# Nanobody interface changes against a universal stress protein

The target is a universal stress protein from Nitrososphaerota.

Target sequence: MLIKFSLVITLIYFLSINYRYYIMEKIKTILVPMDGSKNSFKALTKAIFLAKKCNSSITALFVLHTAFDNPNMIYIPQTQNELKKVEKFLATAKTQVTKNSIKFKKEIVFGHEAKEIIDFAQKGKFDLIVIGARGRGTIKQMLLGSVSNTIVHSSQVPVLVIK

Starting nanobody, numbered sequentially rather than by an antibody scheme: EVQLVESGGGLVQPGGSLRLSCTASGMISKILAMGWYRQAPGNQRELAATIYSAGSTKYADSVKGRFTISRDKNTVYLQMNSLKPEDTAVYYCHLLTLSDSFNLLQYWGQGTQVTVSS

Predicted structure:
């Protein structure tokens, strides 16, 4: 009876160690959608923690949304001001990630936030999406912002939501 | 200097098909989107179809189900099926890029005429 319990505990421990090692090797590329909010930087901080444990690279993704139905709208000064803000917060993200000896890439794509994040992660064969629960425009009463809610429901890439 | 060269326009009967192509050449920074806009006489230029760098697409309601946009590297294609007289327009290739200095830049082709009539 005691020998059987010891073998079962040993087997459970071996299975647990091998399962953790297998998970560590499967997470090589982490995608962090960012909008410059506090919540997106909380997500980055957690992604850095995971990347250190899993020896992963981090890609920060910004989705630029501009109304292109009328081509005259592309030159609005708000778009240029947005890009200046994006440059600043991606530089901050780069510093935080590379300070931890993690490979960093920044990517900017155009389109609709949730759809482009899902498509980018799938096309790039990312192992994990780490995203904040809420973004810049999310009301306080919601548990998930519209972008993160859509990603959770529709992504085939695993998603970690940071509250 | 970035240049866009369109081809594949022409005259076609109602219900016919055409395939437009556009190749971007020169020193091209990060491509954000490639697409097709069209302008009928007396109208403003309007979106027909766009493909974003991650692969998602957007179509004008008037062409959904009939037009298909695709991209291979610096070349964008528009397959136009079940063409109607109201599709008659000049079709302009559009390229949206982001420079290394984070400037948004757009480029236009010279246009290719599509005419749908009996």
């Amino acid at each position: 009876m005691l020998i059987k319990f010891s073998l079962v505990i040993t087997l459970i421990y071996f299975l647990s160690i091998n399962y953790r090692y297998y998970i560590m090797e499967k997470i090589k590329t982490i995608l962090v959608p960012m909008d410059g909010s506090k919540n997106s930087f909380k997500a980055l901080t957690k992604a850095i923690f995971l990347a250190k444990k899993c020896n992963s690279s981090i890609t920060a993704l910004f989705v630029l949304h501009t109304a292109f139905d009328n081509p005259n709208m592309i030159y609005i000064p708000q778009t240029q001001n947005e890009l200046k803000k994006v440059e600043k917060f991606l530089a901050t993200a780069k510093t935080q990630v590379t300070k931890n000896s993690i490979k960093f890439k920044k990517e900017i794509v155009f389109g609709h936030e949730a759809k482009e994040i899902i498509d980018f992660a799938q096309k790039g064969k990312f192992d994990l999406i780490v995203i904040g629960a809420r973004g810049r425009g999310t009301i306080k009463q919601m548990l998930l912002g519209s972008v993160s809610n859509t990603i959770v429901h529709s992504s085939q890439v695993p998603v970690l939501v940071i509250k | 200097e970035v240049q866009l060269v369109e081809s594949g326009g022409g005259l076609v009967q109602p219900g016919g098909s055409l395939r437009l192509s556009c190749t971007a050449s020169g020193m091209i920074s990060k491509i954000l989107a490639m697409g097709w806009y069209r302008q009928a006489p007396g109208n403003q230029r309007e979106l027909a179809a766009t493909i974003y760098s991650a692969g998602s697409t957007k179509y004008a309601d008037s062409v959904k189900g009939r037009f298909t946009i695709s991209r291979d590297k610096n070349t964008v294609y528009l397959q136009m099926n079940s063409l109607k007289p109201e599709d008659t327009a000049v079709y302009y290739c559009h390229l949206l890029t982001l420079s290394d200095s984070f400037n948004l830049l757009q480029y236009w082709g010279q246009g290719t005429q599509v005419t749908v009539s009996s």

All structures are computer models, and all effects on binding are predicted from them, not measured.

## CDR3 and the edge of CDR2

Round 1 changes the binder's Leu104→Gln, giving a weaker predicted binder than the starting design. Leu104, in CDR3, rests against target Thr79, whereas the variant cannot be placed reliably. A polar amide may suit this spot less well than a hydrocarbon side chain. The starting design remains the current lead.

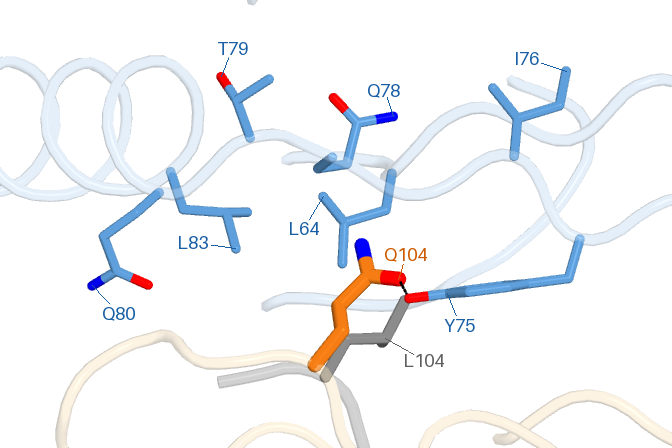
Leu104→Gln, with the old side chain in gray, the new one in orange and target residues, including Thr79 and Leu83, in blue. Throughout, dashed lines are the polar contacts of just the one model drawn; some don't hold up in repeat predictions, and the text doesn't count them.

Round 2 makes Ala54→Leu in CDR2: predicted binding goes up. Alanine meets only target Phe120, while leucine also reaches target Val109 and Asp119 and forms a backbone hydrogen bond with Lys123. The larger side chain probably covers surface that a methyl group leaves open. Leu54 is carried forward.

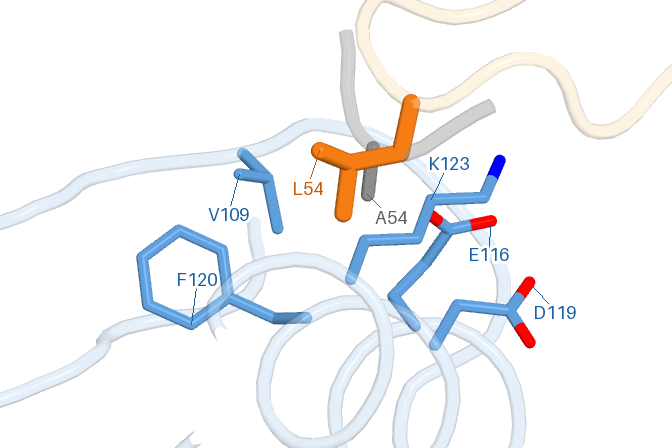
Ala54→Leu beside target Val109, Asp119, Phe120 and Lys123.

Round 3 combines Ser53→Tyr, Leu104→Ile and Gln106→Ile, and modelled affinity worsens sharply. In the current lead, Ser53 grazes target Val109, Leu104 lies against target Leu64, Thr79 and Leu83, and binder Gln106 has no lasting partner. The variant has no dependable bound structure to show which change is responsible, and all are dropped.

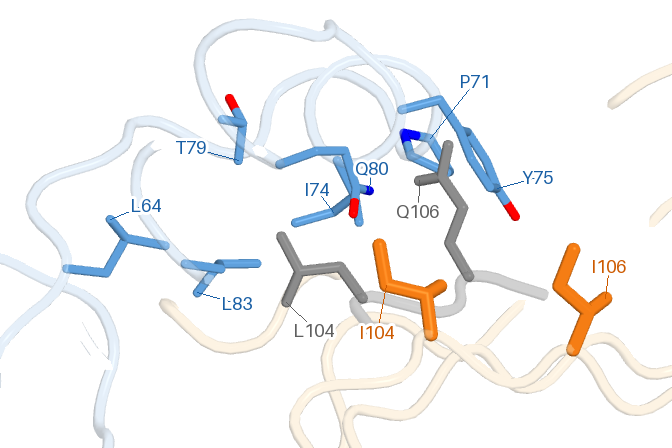
Leu104→Ile and Gln106→Ile near target Leu64, Ile74, Thr79 and Leu83.

## The base of CDR3

Under His94→Asn and Leu96→Ile in round 4, predicted affinity holds steady. Neither residue at binder position 94 engages the target consistently, and isoleucine meets target Phe110 as leucine does, in keeping with their similar size and nonpolar character. The current lead is unchanged.

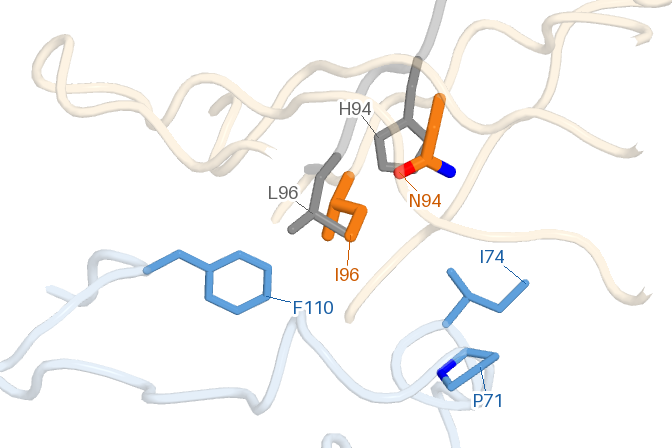
Leu96→Ile and His94→Asn with target Pro71, Ile74 and Phe110.

By the model's reckoning, the Gln106→Asn variant of round 5 binds about as well as the current lead. Glutamine has no persistent contact here, and the shorter amide only brushes target Ile74, so little is gained or lost. Gln106 stays.

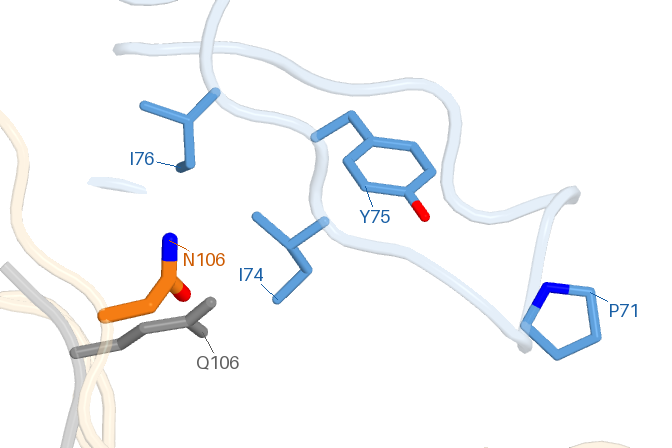
Gln106→Asn near target Ile74, Tyr75 and Ile76.

Round 6 makes Leu96→Trp, Asp100→Glu and Ser101→Gln: predicted binding rises. Tryptophan keeps the contact with target Phe110, extends to target Asp69 and Pro71, and hydrogen-bonds to Asp69. Binder Glu100 and Gln101 merely skim target Glu87, so the broad indole ring is the likeliest contributor, although it is not tested alone. The gain comes despite the loss of binder Lys58's salt bridge to target Asp69 and binder Ser56's hydrogen bond to target Glu116. All three changes are kept.

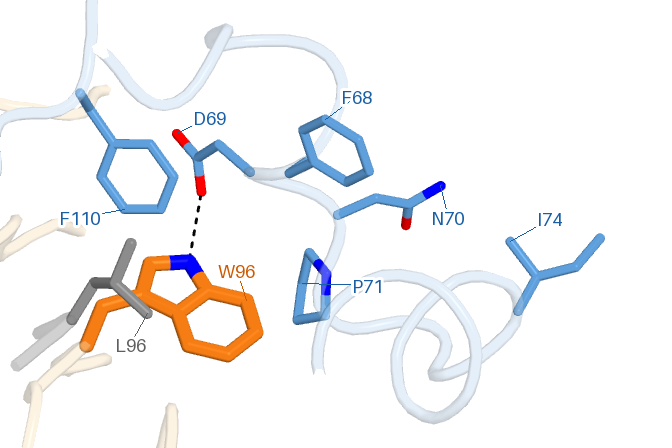
Leu96→Trp among target Asp69, Pro71 and Phe110.

## Around target Phe110

Round 7 introduces Tyr52→Gly in CDR2, and computed affinity improves. Tyrosine lies against target Thr66, Asp69 and Phe110 and hydrogen-bonds to Asp69, whereas glycine scarcely reaches Phe110. The binder shifts, however: Ser56 regains its hydrogen bond to target Glu116, Lys58 meets target Phe68, and Trp96 meets target Ala67, while some contacts with target Pro71 and Phe110 lapse. Removing the ring may let the rest of the interface settle more favorably. Gly52 joins the current lead.

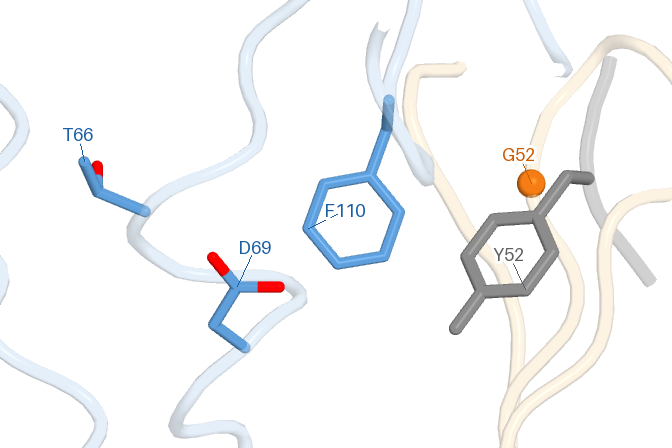
Tyr52→Gly facing target Thr66, Asp69 and Phe110.

With Ala33→Ser and Trp96→Phe in round 8, predicted affinity falls steeply. Both positions still touch target Phe110, but phenylalanine lacks tryptophan's reach to target Ala67 and Ile76. The smaller ring, a polar hydroxyl beside an aromatic surface, or both could account for the loss. Neither change is kept.

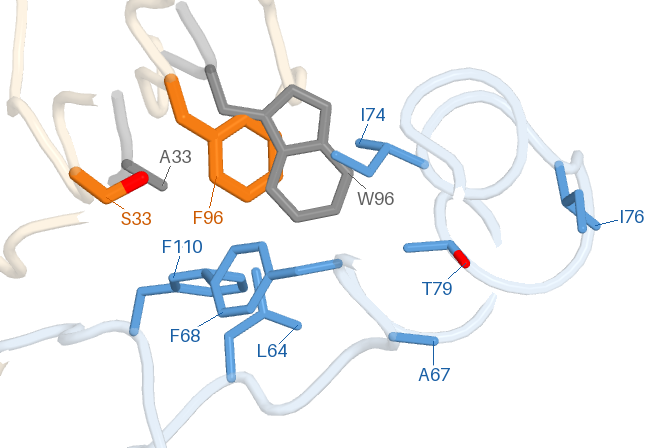
Trp96→Phe and Ala33→Ser with target Ala67, Ile76 and Phe110.

## CDR3 along the helical surface

The round 9 variant, carrying Leu32→Ile, Phe102→Leu and Gln106→Lys, is predicted to be a far weaker binder than the current lead. Binder Phe102 normally sits among target Glu87, Leu90, Lys106 and Ile108, while binder Gln106 meets target Ile76 and binder Leu32 makes only glancing contacts. No convincing placement emerges for the variant. Loss of the aromatic ring is a plausible but unisolated cause, and the set is discarded.

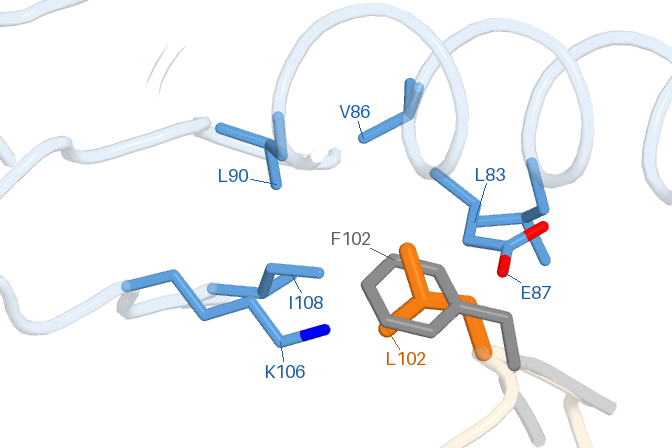
Phe102→Leu among target Glu87, Leu90, Lys106 and Ile108.

Round 10 pairs Leu104→Phe with Gln106→Asp: modelled binding goes down. Phenylalanine retains target Thr79 and Leu83 and adds Leu64, but loses leucine's backbone hydrogen bond to target Gln80. Both changed positions trade target Ile76 for Tyr75, and binder Phe102 loses touch with target Leu90 and Lys106. The added bulk or charge may unseat the loop. The current lead stands.

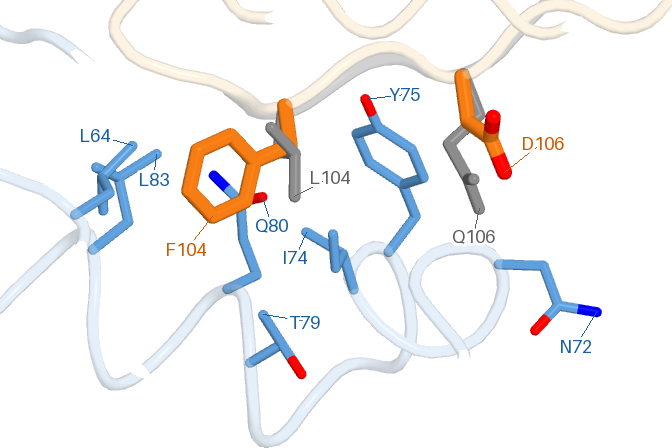
Leu104→Phe and Gln106→Asp near target Leu64, Tyr75, Thr79 and Leu83.

Round 11 tests Leu104→Met, and expected affinity is maintained. Methionine preserves the packing against target Thr79 and Leu83 and the backbone hydrogen bond to Gln80, though not the contact with Ile76. A flexible nonpolar chain of similar size appears to be an adequate substitute. Leu104 is retained.

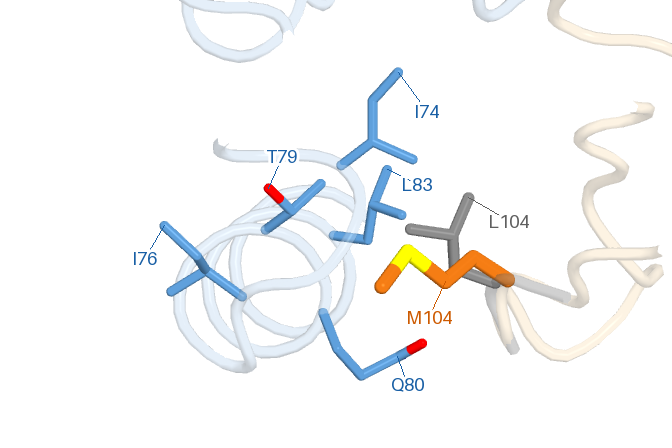
Leu104→Met beside target Thr79, Gln80 and Leu83.

## The CDR2 and CDR3 flanks

Under Lys58→Pro in round 12, predicted affinity drops greatly. Lysine leans on target Phe68, and the proline variant finds no well-defined position on the target. Proline removes the long side chain and constrains the backbone, either of which could disturb this end of CDR2. Lys58 stays.

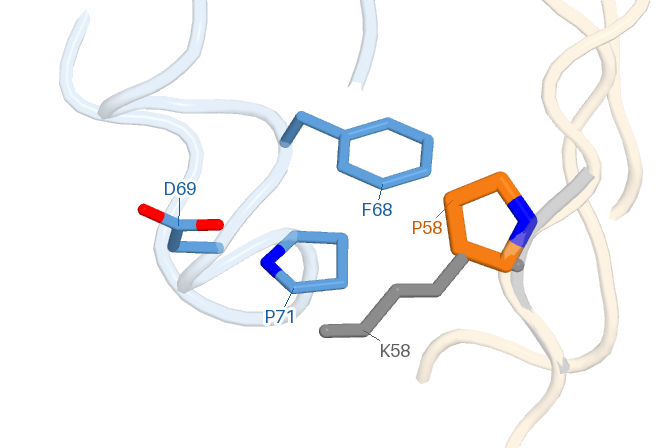
Lys58→Pro, overlaid on the earlier design's pose, with target Phe68, Asp69 and Pro71.

In round 13, Leu32→Val, Ser56→Thr and Phe102→Arg give a much weaker binder by the model's estimate. In the current lead, Ser56 hydrogen-bonds to target Glu116 and Phe102 nestles against target Leu90 and Ile108, but the variant's contacts cannot be assigned with confidence. A charged arginine probably fits that nonpolar surface poorly, although the other changes may contribute. None is adopted.

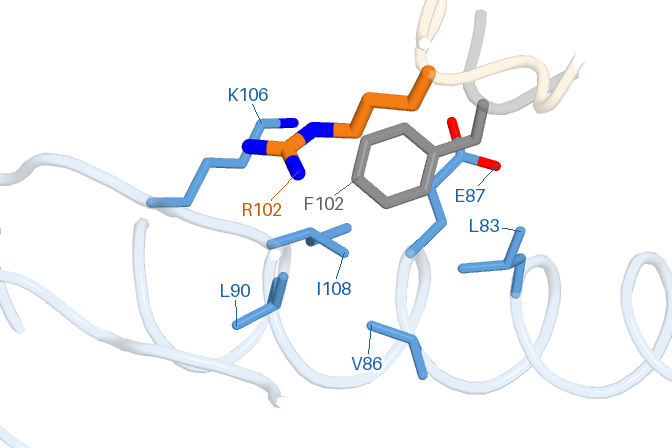
Phe102→Arg, overlaid on the earlier design's pose, with target Glu87, Leu90, Lys106 and Ile108.

Round 14 makes Leu105→Tyr and Gln106→Asn: predicted binding increases. Binder position 105 has no stable contact before or after, while position 106 exchanges packing against target Ile76 for a hydrogen bond to the backbone of Ile74. Binder His94 and Trp96 also gain target Ile74, and framework Trp108 gains target Tyr75. Because Gln106→Asn alone is neutral in round 5, the benefit may depend on Tyr105 or on the changes adopted since then. Both changes are carried forward.

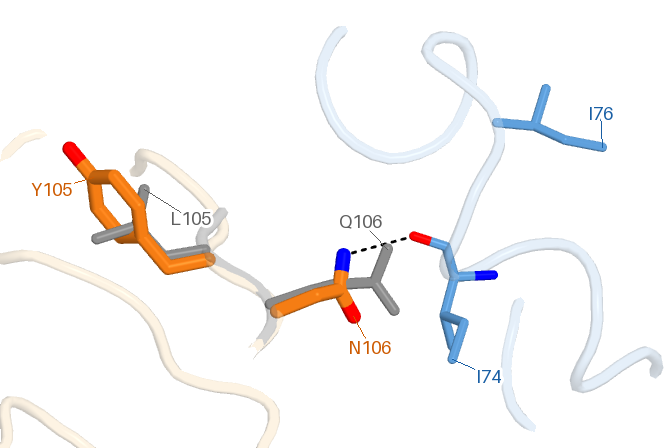
Gln106→Asn and Leu105→Tyr near target Ile74 and Ile76.

Round 15 combines Leu32→Arg, Phe102→Met and Leu104→Ile, and computed affinity worsens severely. Beforehand, Leu32 lightly touches target Leu64, Ile108 and Phe110, and binder Phe102 and Leu104 lie along the helical surface around target Leu83. The variant yields no trustworthy complex. Charge near nonpolar residues, loss of the ring and altered branching are all possible causes, and the changes are rejected.

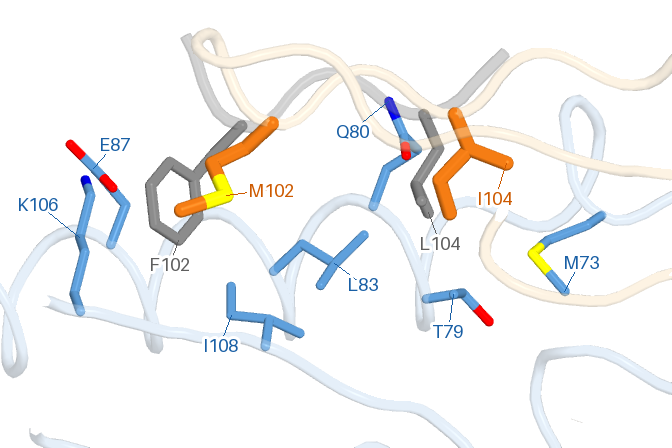
Phe102→Met and Leu104→Ile with target Thr79, Leu83, Glu87 and Ile108.

## The whole interface

The best design is the round 14 variant, which is predicted to bind far better than the start. It carries Tyr52→Gly, Ala54→Leu, Leu96→Trp, Asp100→Glu, Ser101→Gln, Leu105→Tyr and Gln106→Asn.

Final sequence: EVQLVESGGGLVQPGGSLRLSCTASGMISKILAMGWYRQAPGNQRELAATIGSLGSTKYADSVKGRFTISRDKNTVYLQMNSLKPEDTAVYYCHLWTLSEQFNLYNYWGQGTQVTVSS

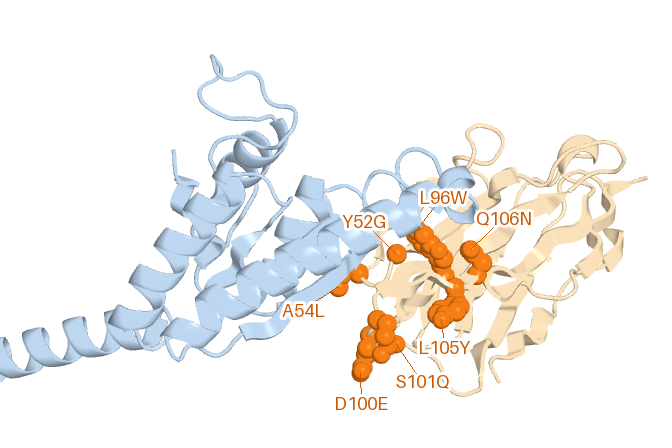
The final complex, with the target in pale blue, the binder in pale orange and side chains that differ from the start as orange spheres.

The predictions favor a binder built around nonpolar CDR3 side chains. Tryptophan at 96 spans target Leu64, Ala67, Ile74, Thr79 and Phe110, phenylalanine at 102 covers target Val86, Leu90 and Ile108, and leucine or methionine at 104 fits against target Thr79 and Leu83. Support for the two aromatic residues comes only from contacts and combined changes. In CDR2, single changes favor glycine over tyrosine at 52, and leucine over alanine at 54, beside target Val109 and Phe120.

Polar contacts border this core in the model: binder Lys30 pairs with target Glu107, Ser56 with target Glu116, and Asn106 with the backbone of target Ile74. The predictions disfavor glutamine at binder position 104 and proline at 58. They also disfavor every tested combination that replaces Phe102, shrinks Trp96, or puts isoleucine or phenylalanine at 104.